Mutating a minibinder against a tetracycline repressor-like domain

The target is a Bacillaceae protein containing a tetracycline repressor-like C-terminal domain. Its site is largely helical, with nonpolar side chains set among polar ones and loops alongside. A 63-residue minibinder meets it mainly through two helices.

Target sequence: MRTDGIDSGLKKLEEDYIRALNLNESSTIEEFIQTFLYDSWDYNEQNMEMIASVMGRYSRGEINQTTFGPSFDRMVNHLRGKLSKVDSQHDYPMIHSKMGASILVSLVDGLVIQYFAGVYSMDELRKLTPQLKRSVLNALSISDEEGY

Starting binder: MSERKKSLRLMKRVIDLLEEEAEEAEESDPEFAEALRLIIEHLKSFMYEAFPGEDVAGVLASN

Predicted complex (target, then binder):
Amino acid sequence: MRTDGIDSGLKKLEEDYIRALNLNESSTIEEFIQTFLYDSWDYNEQNMEMIASVMGRYSRGEINQTTFGPSFDRMVNHLRGKLSKVDSQHDYPMIHSKMGASILVSLVDGLVIQYFAGVYSMDELRKLTPQLKRSVLNALSISDEEGY
Amino acid sequence: MSERKKSLRLMKRVIDLLEEEAEEAEESDPEFAEALRLIIEHLKSFMYEAFPGEDVAGVLASN
Repeated sequence: MRTDGIDSGLKKLEEDYIRALNLNESSTIEEFIQTFLYDSWDYNEQNMEMIASVMGRYSRGEINQTTFGPSFDRMVNHLRGKLSKVDSQHDYPMIHSKMGASILVSLVDGLVIQYFAGVYSMDELRKLTPQLKRSVLNALSISDEEGY
Repeated sequence: MSERKKSLRLMKRVIDLLEEEAEEAEESDPEFAEALRLIIEHLKSFMYEAFPGEDVAGVLASN
């Protein structure tokens, strides 16, 4: 009802996300992923109350699906575009499909949820980041092979 | 191969990779292994949501 197609917290989240991706001027995929992960930890830590509020409103149905879905899709598509531009030589086959961006987003989302639940501190996530980066890079290196 | 079926196969390969990495890290870095397992569970949840008309359980069970 109060959603006239806009939620101010969701809009800020989307704008900040896209801005951070645009400011990430990394020239390699490894560098880009590293910066993306640390930026994600910092942003979620600094904006915990806003993000928890947005996610809470979404889970209670107070943010319309027709508002949330397109906003999320714009963020994922922007990330995929940035990754594809950095990986111009196609060294990471998964990046050039929807799955690559989704894997990276899913990694961050899964760990951020645990942070909000009190399972992980951001210091613990930062400590794990070098290993998580290597796992993401390995996953992105999976090629689209003919299996049959 | 359809794009949906190709995407499922690729996601399964990613999950298998992460599961292998978690198993390899279990003794030496149990905290990292646990982080990987949480990521794997989230990816599985995403597969069910993103491909509602597909046999995701069958794909995940295949080897």

All structures and binding outcomes here are computed, and none has been checked by experiment. Mutations are always in the binder, and residues numbered above 63 belong to the target.

Trial 1. Helix 1 receives aspartate in place of Ser7, which touches target Met99, and lysine in place of Arg13, which meets Ile142 and hydrogen-bonds to the Ser143 backbone. Helix 2 receives glutamine in place of His42, which lies against Ser106, Asp109 and Gly110. Relative to the start, these mutations seem to strongly favor predicted complex formation, and all are kept. Asp7 retains Met99, Gln42 loses Asp109, and Lys13 forms a salt bridge with Glu146. That charge pair may help, though its share cannot be separated.

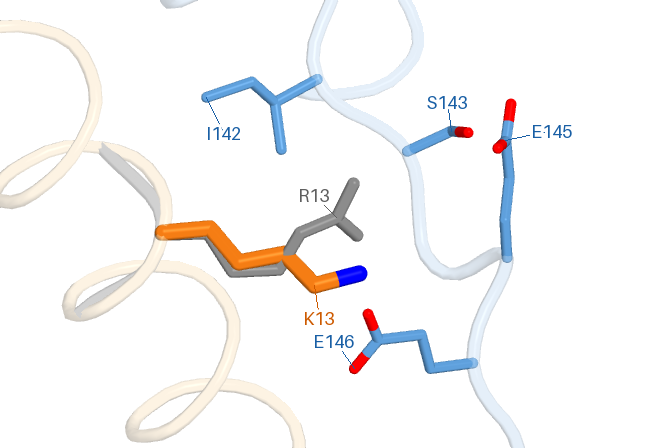
Lysine in place of Arg13 near target Ile142, Ser143 and Glu146, with the old side chain gray, the new one orange and target residues blue. Dashes in these pictures mark polar contacts in a single prediction; the description keeps to bonds found in a majority of the models.

Trial 2. Leucine goes in place of Asp7, beside target Met99; serine in place of Glu21, which hydrogen-bonds to Ser135 and Asn138; and valine in place of Phe32, which rests on Leu128, Gln131 and Leu132. It seems this set is highly unfavorable to predicted binding. No reliable bound arrangement emerges. Shorter side chains at 21 and 32 may give up both polar reach and nonpolar coverage.

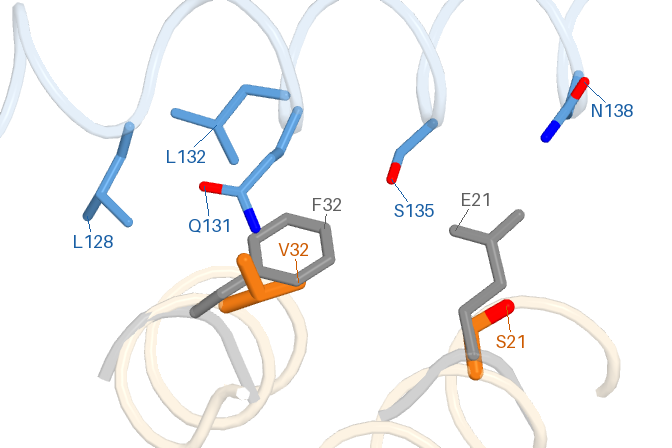
Valine in place of Phe32 and serine in place of Glu21, overlaid on the earlier pose near target Leu128, Leu132, Ser135 and Asn138.

Trial 3. This variant has phenylalanine in place of Leu10, which contacts target Met94, Ser143 and Asp144; glutamine in place of Phe32, on the Leu128 and Leu132 patch; and threonine in place of Leu38, against Gln114 and Tyr120. Modelled binding suffers badly, and the binder cannot be placed with confidence. A polar amide probably suits the leucine patch poorly, but either other mutation could contribute.

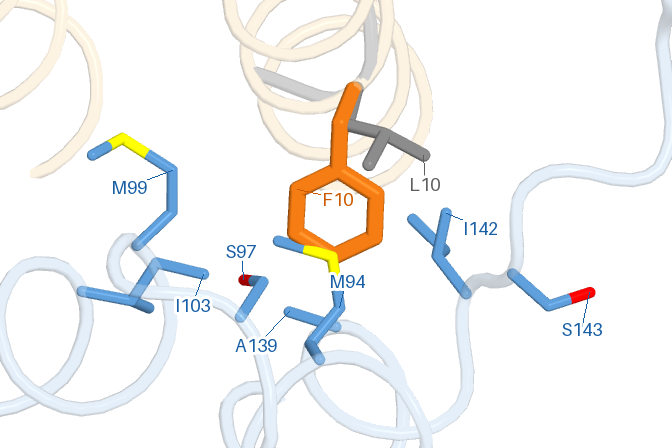
Phenylalanine in place of Leu10, overlaid on the earlier pose near target Met94, Met99 and Ile142.

Trial 4. Alanine goes in place of Val14, which meets target Ile103, Ala139 and Ile142; proline in place of Asp29, a loop residue hydrogen-bonded to Gln131; and lysine in place of Gln42, against Ser106 and Gly110. The variant performs far worse in prediction than the best design so far. Ala14 and Pro29 only graze the target, and Lys42 keeps just Ser106. Thinner packing and the lost hydrogen bond may add up.

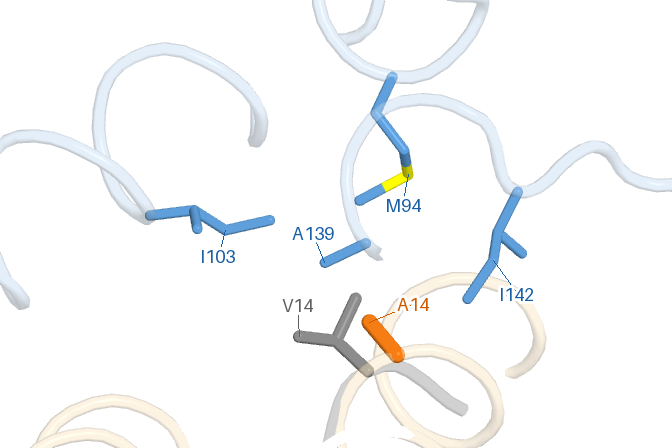
Alanine in place of Val14 near target Ile103, Ala139 and Ile142.

Trial 5. Valine goes in place of Leu10, beside target Met94, Ser143 and Asp144, and tryptophan in place of both Phe46 and the loop residue Phe51. Both rings touch Met99, and Phe46 also meets Ser102. These mutations seem to leave predicted complex formation essentially unaffected and are not kept. Val10 trades Ser143 for Met99, both tryptophans retain Met99, and Trp46 hydrogen-bonds to Ser102. Binder Glu21 loses its bond to Asn138, so gains and losses may cancel.

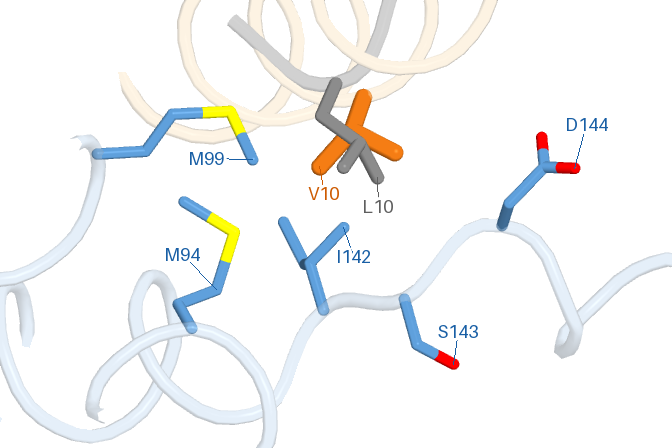
Valine in place of Leu10 near target Met94, Met99 and Asp144.

Trial 6. Helix 1 takes glutamate in place of Arg9, which has no lasting target contact. This charge reversal appears inconsequential for predicted binding and is set aside. Glu9 finds no steady partner either, which probably explains the indifference.

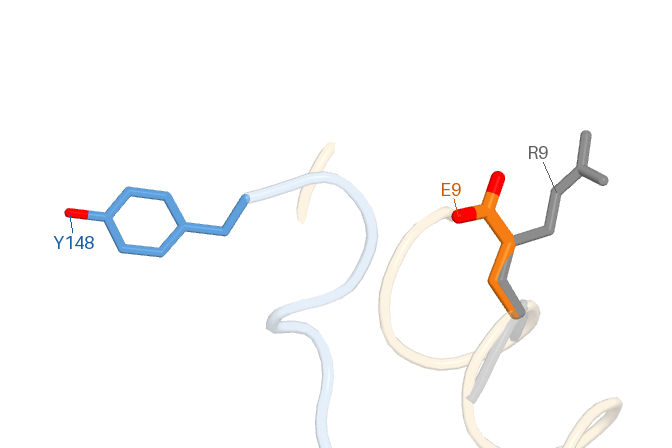
Glutamate in place of Arg9, with target Tyr148.

Trial 7. Leucine goes in place of Lys13, the partner of target Glu146; aspartate in place of Glu21, bonded to Ser135 and Asn138; and tyrosine in place of Phe32, on the leucine patch. Computed binding is severely hurt, with no dependable model of the complex. Leucine cannot form the salt bridge, aspartate has less reach, and tyrosine brings a hydroxyl to a largely nonpolar spot. Any of these could be responsible.

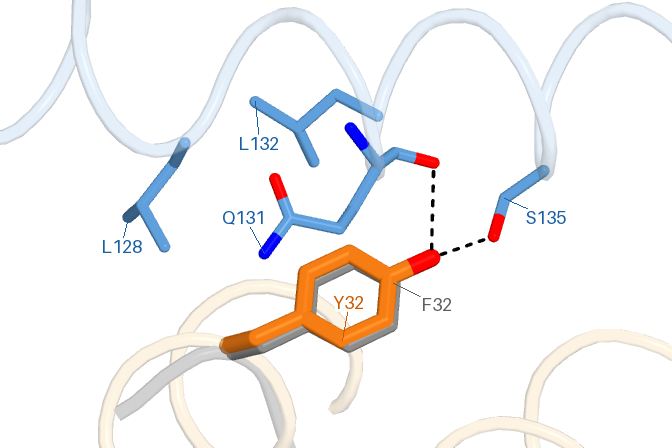
Tyrosine in place of Phe32 near target Leu128, Gln131 and Leu132.

Trial 8. The only mutation is histidine in place of Leu38, which lies on helix 2 against target Gln114 and Tyr120. The variant is predicted to perform better and becomes the best design so far. His38 keeps both partners, and binder Gln42 regains Asp109. A flat, polar ring plausibly suits an amide and a tyrosine better than leucine does.

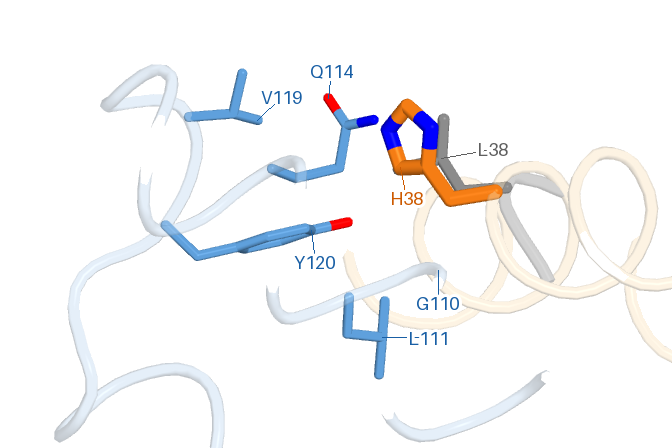
Histidine in place of Leu38 near target Gln114 and Tyr120.

Trial 9. Arginine goes in place of Gln42, which now touches target Ser106, Asp109 and Gly110. This seems to leave modelled complex formation about the same, and glutamine stays. Arg42 keeps Ser106 and Gly110 but forms no salt bridge with Asp109, suggesting that a nearby opposite charge is not enough.

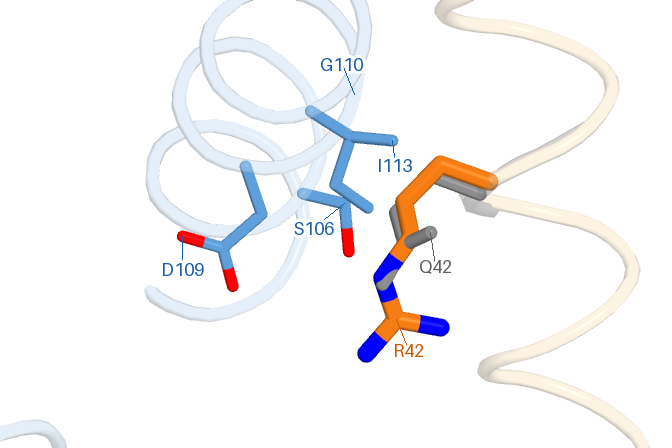
Arginine in place of Gln42 near target Ser106, Asp109 and Gly110.

Trial 10. Tryptophan goes in place of Met11, against target Met99 and Ile103; glutamine in place of His38, against Gln114 and Tyr120; and serine in place of Gln42, against Ser106, Asp109 and Gly110. The combination appears unfavorable to predicted binding. Gln38 hydrogen-bonds to Gln114 and Ser42 to the Ser106 backbone, but both lose their other partners. Trp11 exchanges Ile103 for Ser102, and binder Phe46 leaves Met99 and Ser102 for Ser106. The new bonds apparently do not repay the lost packing.

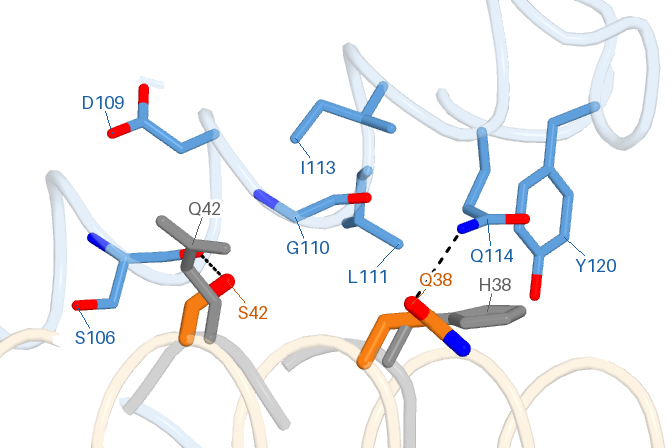
Glutamine in place of His38 and serine in place of Gln42 near target Ser106, Gln114 and Tyr120.

Trial 11. Serine, the starting residue, returns in place of Asp7, beside target Met99. The reversion hurts predicted binding, so aspartate stays. Ser7 also touches Met99, leaving the difference unexplained by contacts. Longer-range attraction between aspartate and target Lys98 is one possibility.

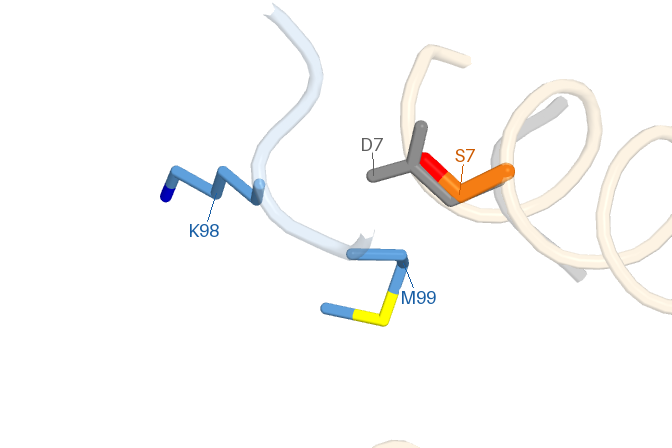
Serine in place of Asp7 near target Lys98 and Met99.

Trial 12. Leucine goes in place of Lys6, now without a steady target partner; isoleucine in place of Leu10, against target Met94 and Asp144; and tryptophan in place of Phe32, on the leucine patch. The variant performs far worse in prediction and has no trustworthy bound position. Tryptophan may be too bulky here. This failure shares a Phe32 replacement with trials 2, 3 and 7, though none isolates it.

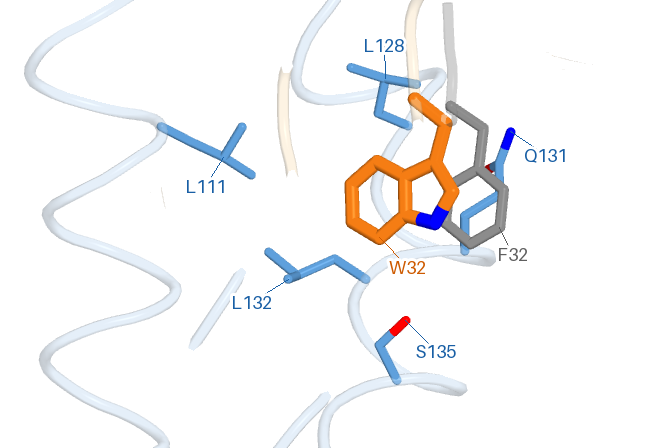
Tryptophan in place of Phe32 near target Leu128, Gln131 and Leu132.

Trial 13. Helix 1 takes histidine in place of Val14, which nestles among target Ile103, Ala139 and Ile142. This seems to strongly disfavor predicted complex formation. His14 loses Ile142, and binder Met11 loses Ile103. A larger, polar ring probably fits this nonpolar spot badly and disturbs neighboring packing.

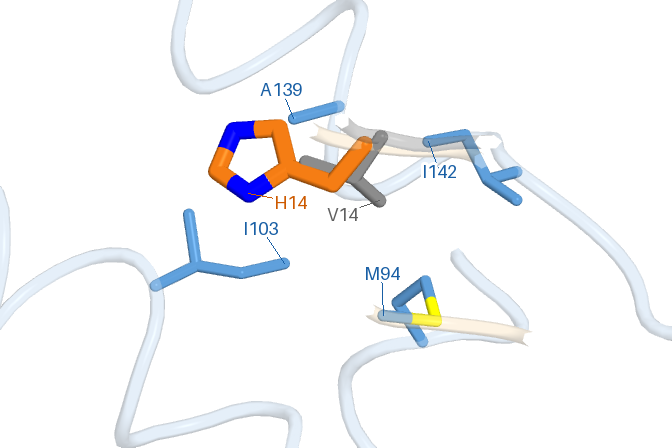
Histidine in place of Val14 near target Ile103, Ala139 and Ile142.

Trial 14. Phenylalanine goes in place of Leu18, which brushes target Ser135; glutamine in place of Glu34, which skims Tyr120; and valine in place of Ile39, against Leu107 and Leu111. The set appears favorable to computed binding, and all three are carried forward. Phe18 settles against Ser135 and Ala139, Gln34 stays peripheral, and Val39 retains both leucines. The ring may fill spare room, although it is not tested alone.

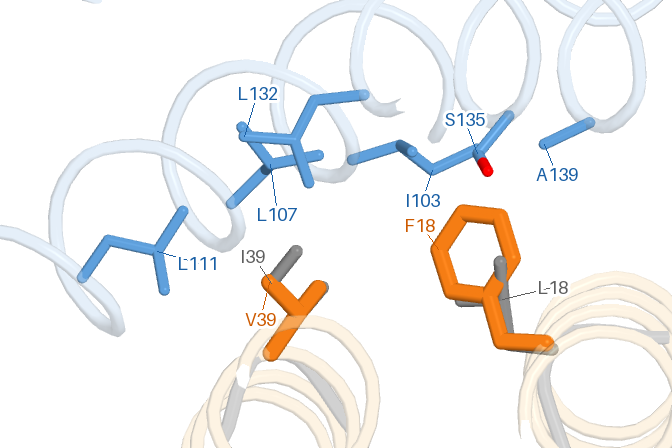
Valine in place of Ile39 and phenylalanine in place of Leu18 near target Leu107, Leu111, Ser135 and Ala139.

Trial 15. Tyrosine goes in place of Asp7, beside target Met99; asparagine in place of Leu10, against Met94, Ser143 and Asp144; and glutamine in place of Glu21, bonded to Ser135 and Asn138. Together they hurt modelled binding. Tyr7 hydrogen-bonds to Ser102 and Asn10 to Asp144, while Gln21 keeps only Ser135. Binder Met11 loses Ile103, and Phe46 and Phe51 lose Met99. Again, new polar bonds seem a poor exchange for nonpolar packing.

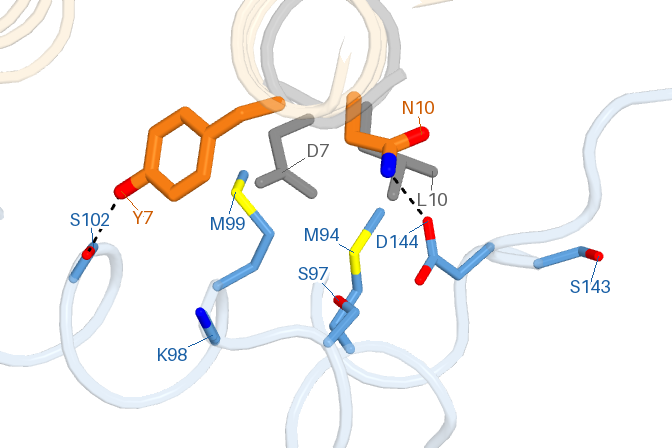
Asparagine in place of Leu10 and tyrosine in place of Asp7 near target Met94, Met99, Ser102 and Asp144.

Trial 16. Alanine goes in place of Val14, against target Ile103 and Ala139; leucine in place of Glu31, which grazes Leu128; and phenylalanine in place of Leu43, against Ser106. The variant is predicted to perform on par with the best design so far and is not adopted. Ala14 makes only faint contact, but Leu31 reaches Tyr120, Glu124 and Leu128, and Phe43 covers Ile103, Ser106 and Leu107. This added packing may offset the smaller side chain, so alanine at 14 need not cause the large drop seen in trial 4.

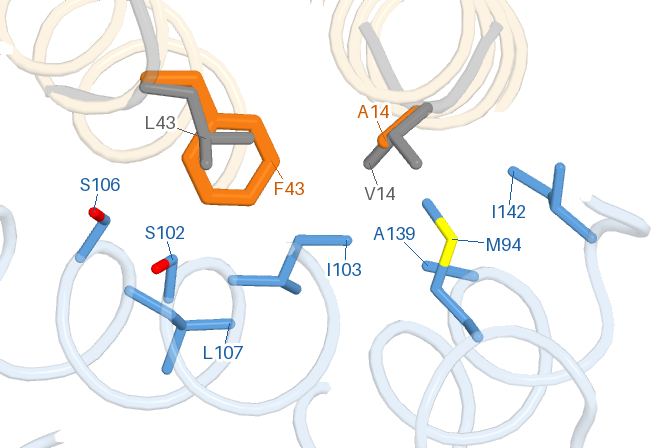
Alanine in place of Val14 and phenylalanine in place of Leu43 near target Ile103, Leu107 and Ala139.

The best design overall comes from trial 14 and carries Asp7, Lys13, Phe18, Gln34, His38, Val39 and Gln42. Its interface is confidently modelled, and its predicted binding is far better than that of the start.

Final binder: MSERKKDLRLMKKVIDLFEEEAEEAEESDPEFAQALRHVIEQLKSFMYEAFPGEDVAGVLASN

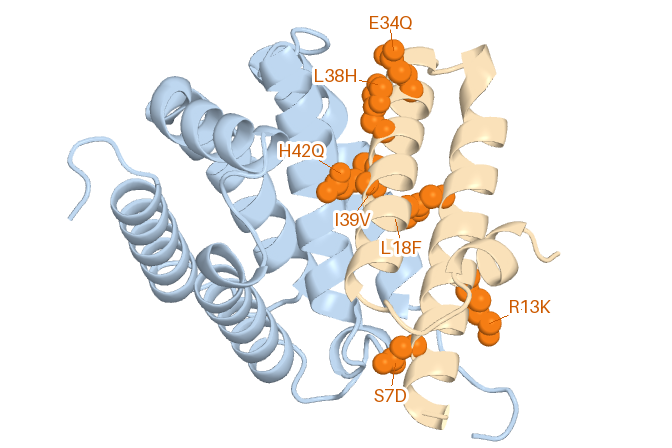
The final complex, with the target pale blue, the binder pale orange and side chains that differ from the start as orange spheres.

The predictions favor a nonpolar center with polar partners around it. Binder Leu10, Met11, Phe46 and Phe51 cover target Met94, Met99 and Ile103, while Leu17 and Phe18 flank Ala139 and Val39 meets Leu107 and Leu111. Position 14 suits a compact nonpolar side chain, and position 32 is best left as phenylalanine against Gln131 and Leu132.

Among polar residues, single mutations support binder Asp7 over serine and His38 over leucine, while position 42 accepts glutamine or arginine. With less direct evidence, the predictions favor Lys13 paired with target Glu146, Glu21 bonded to Ser135 and Asn138, and Asp29 bonded to Gln131. They argue against a polar ring at 14, replacing Phe32, and giving up packing to gain hydrogen bonds.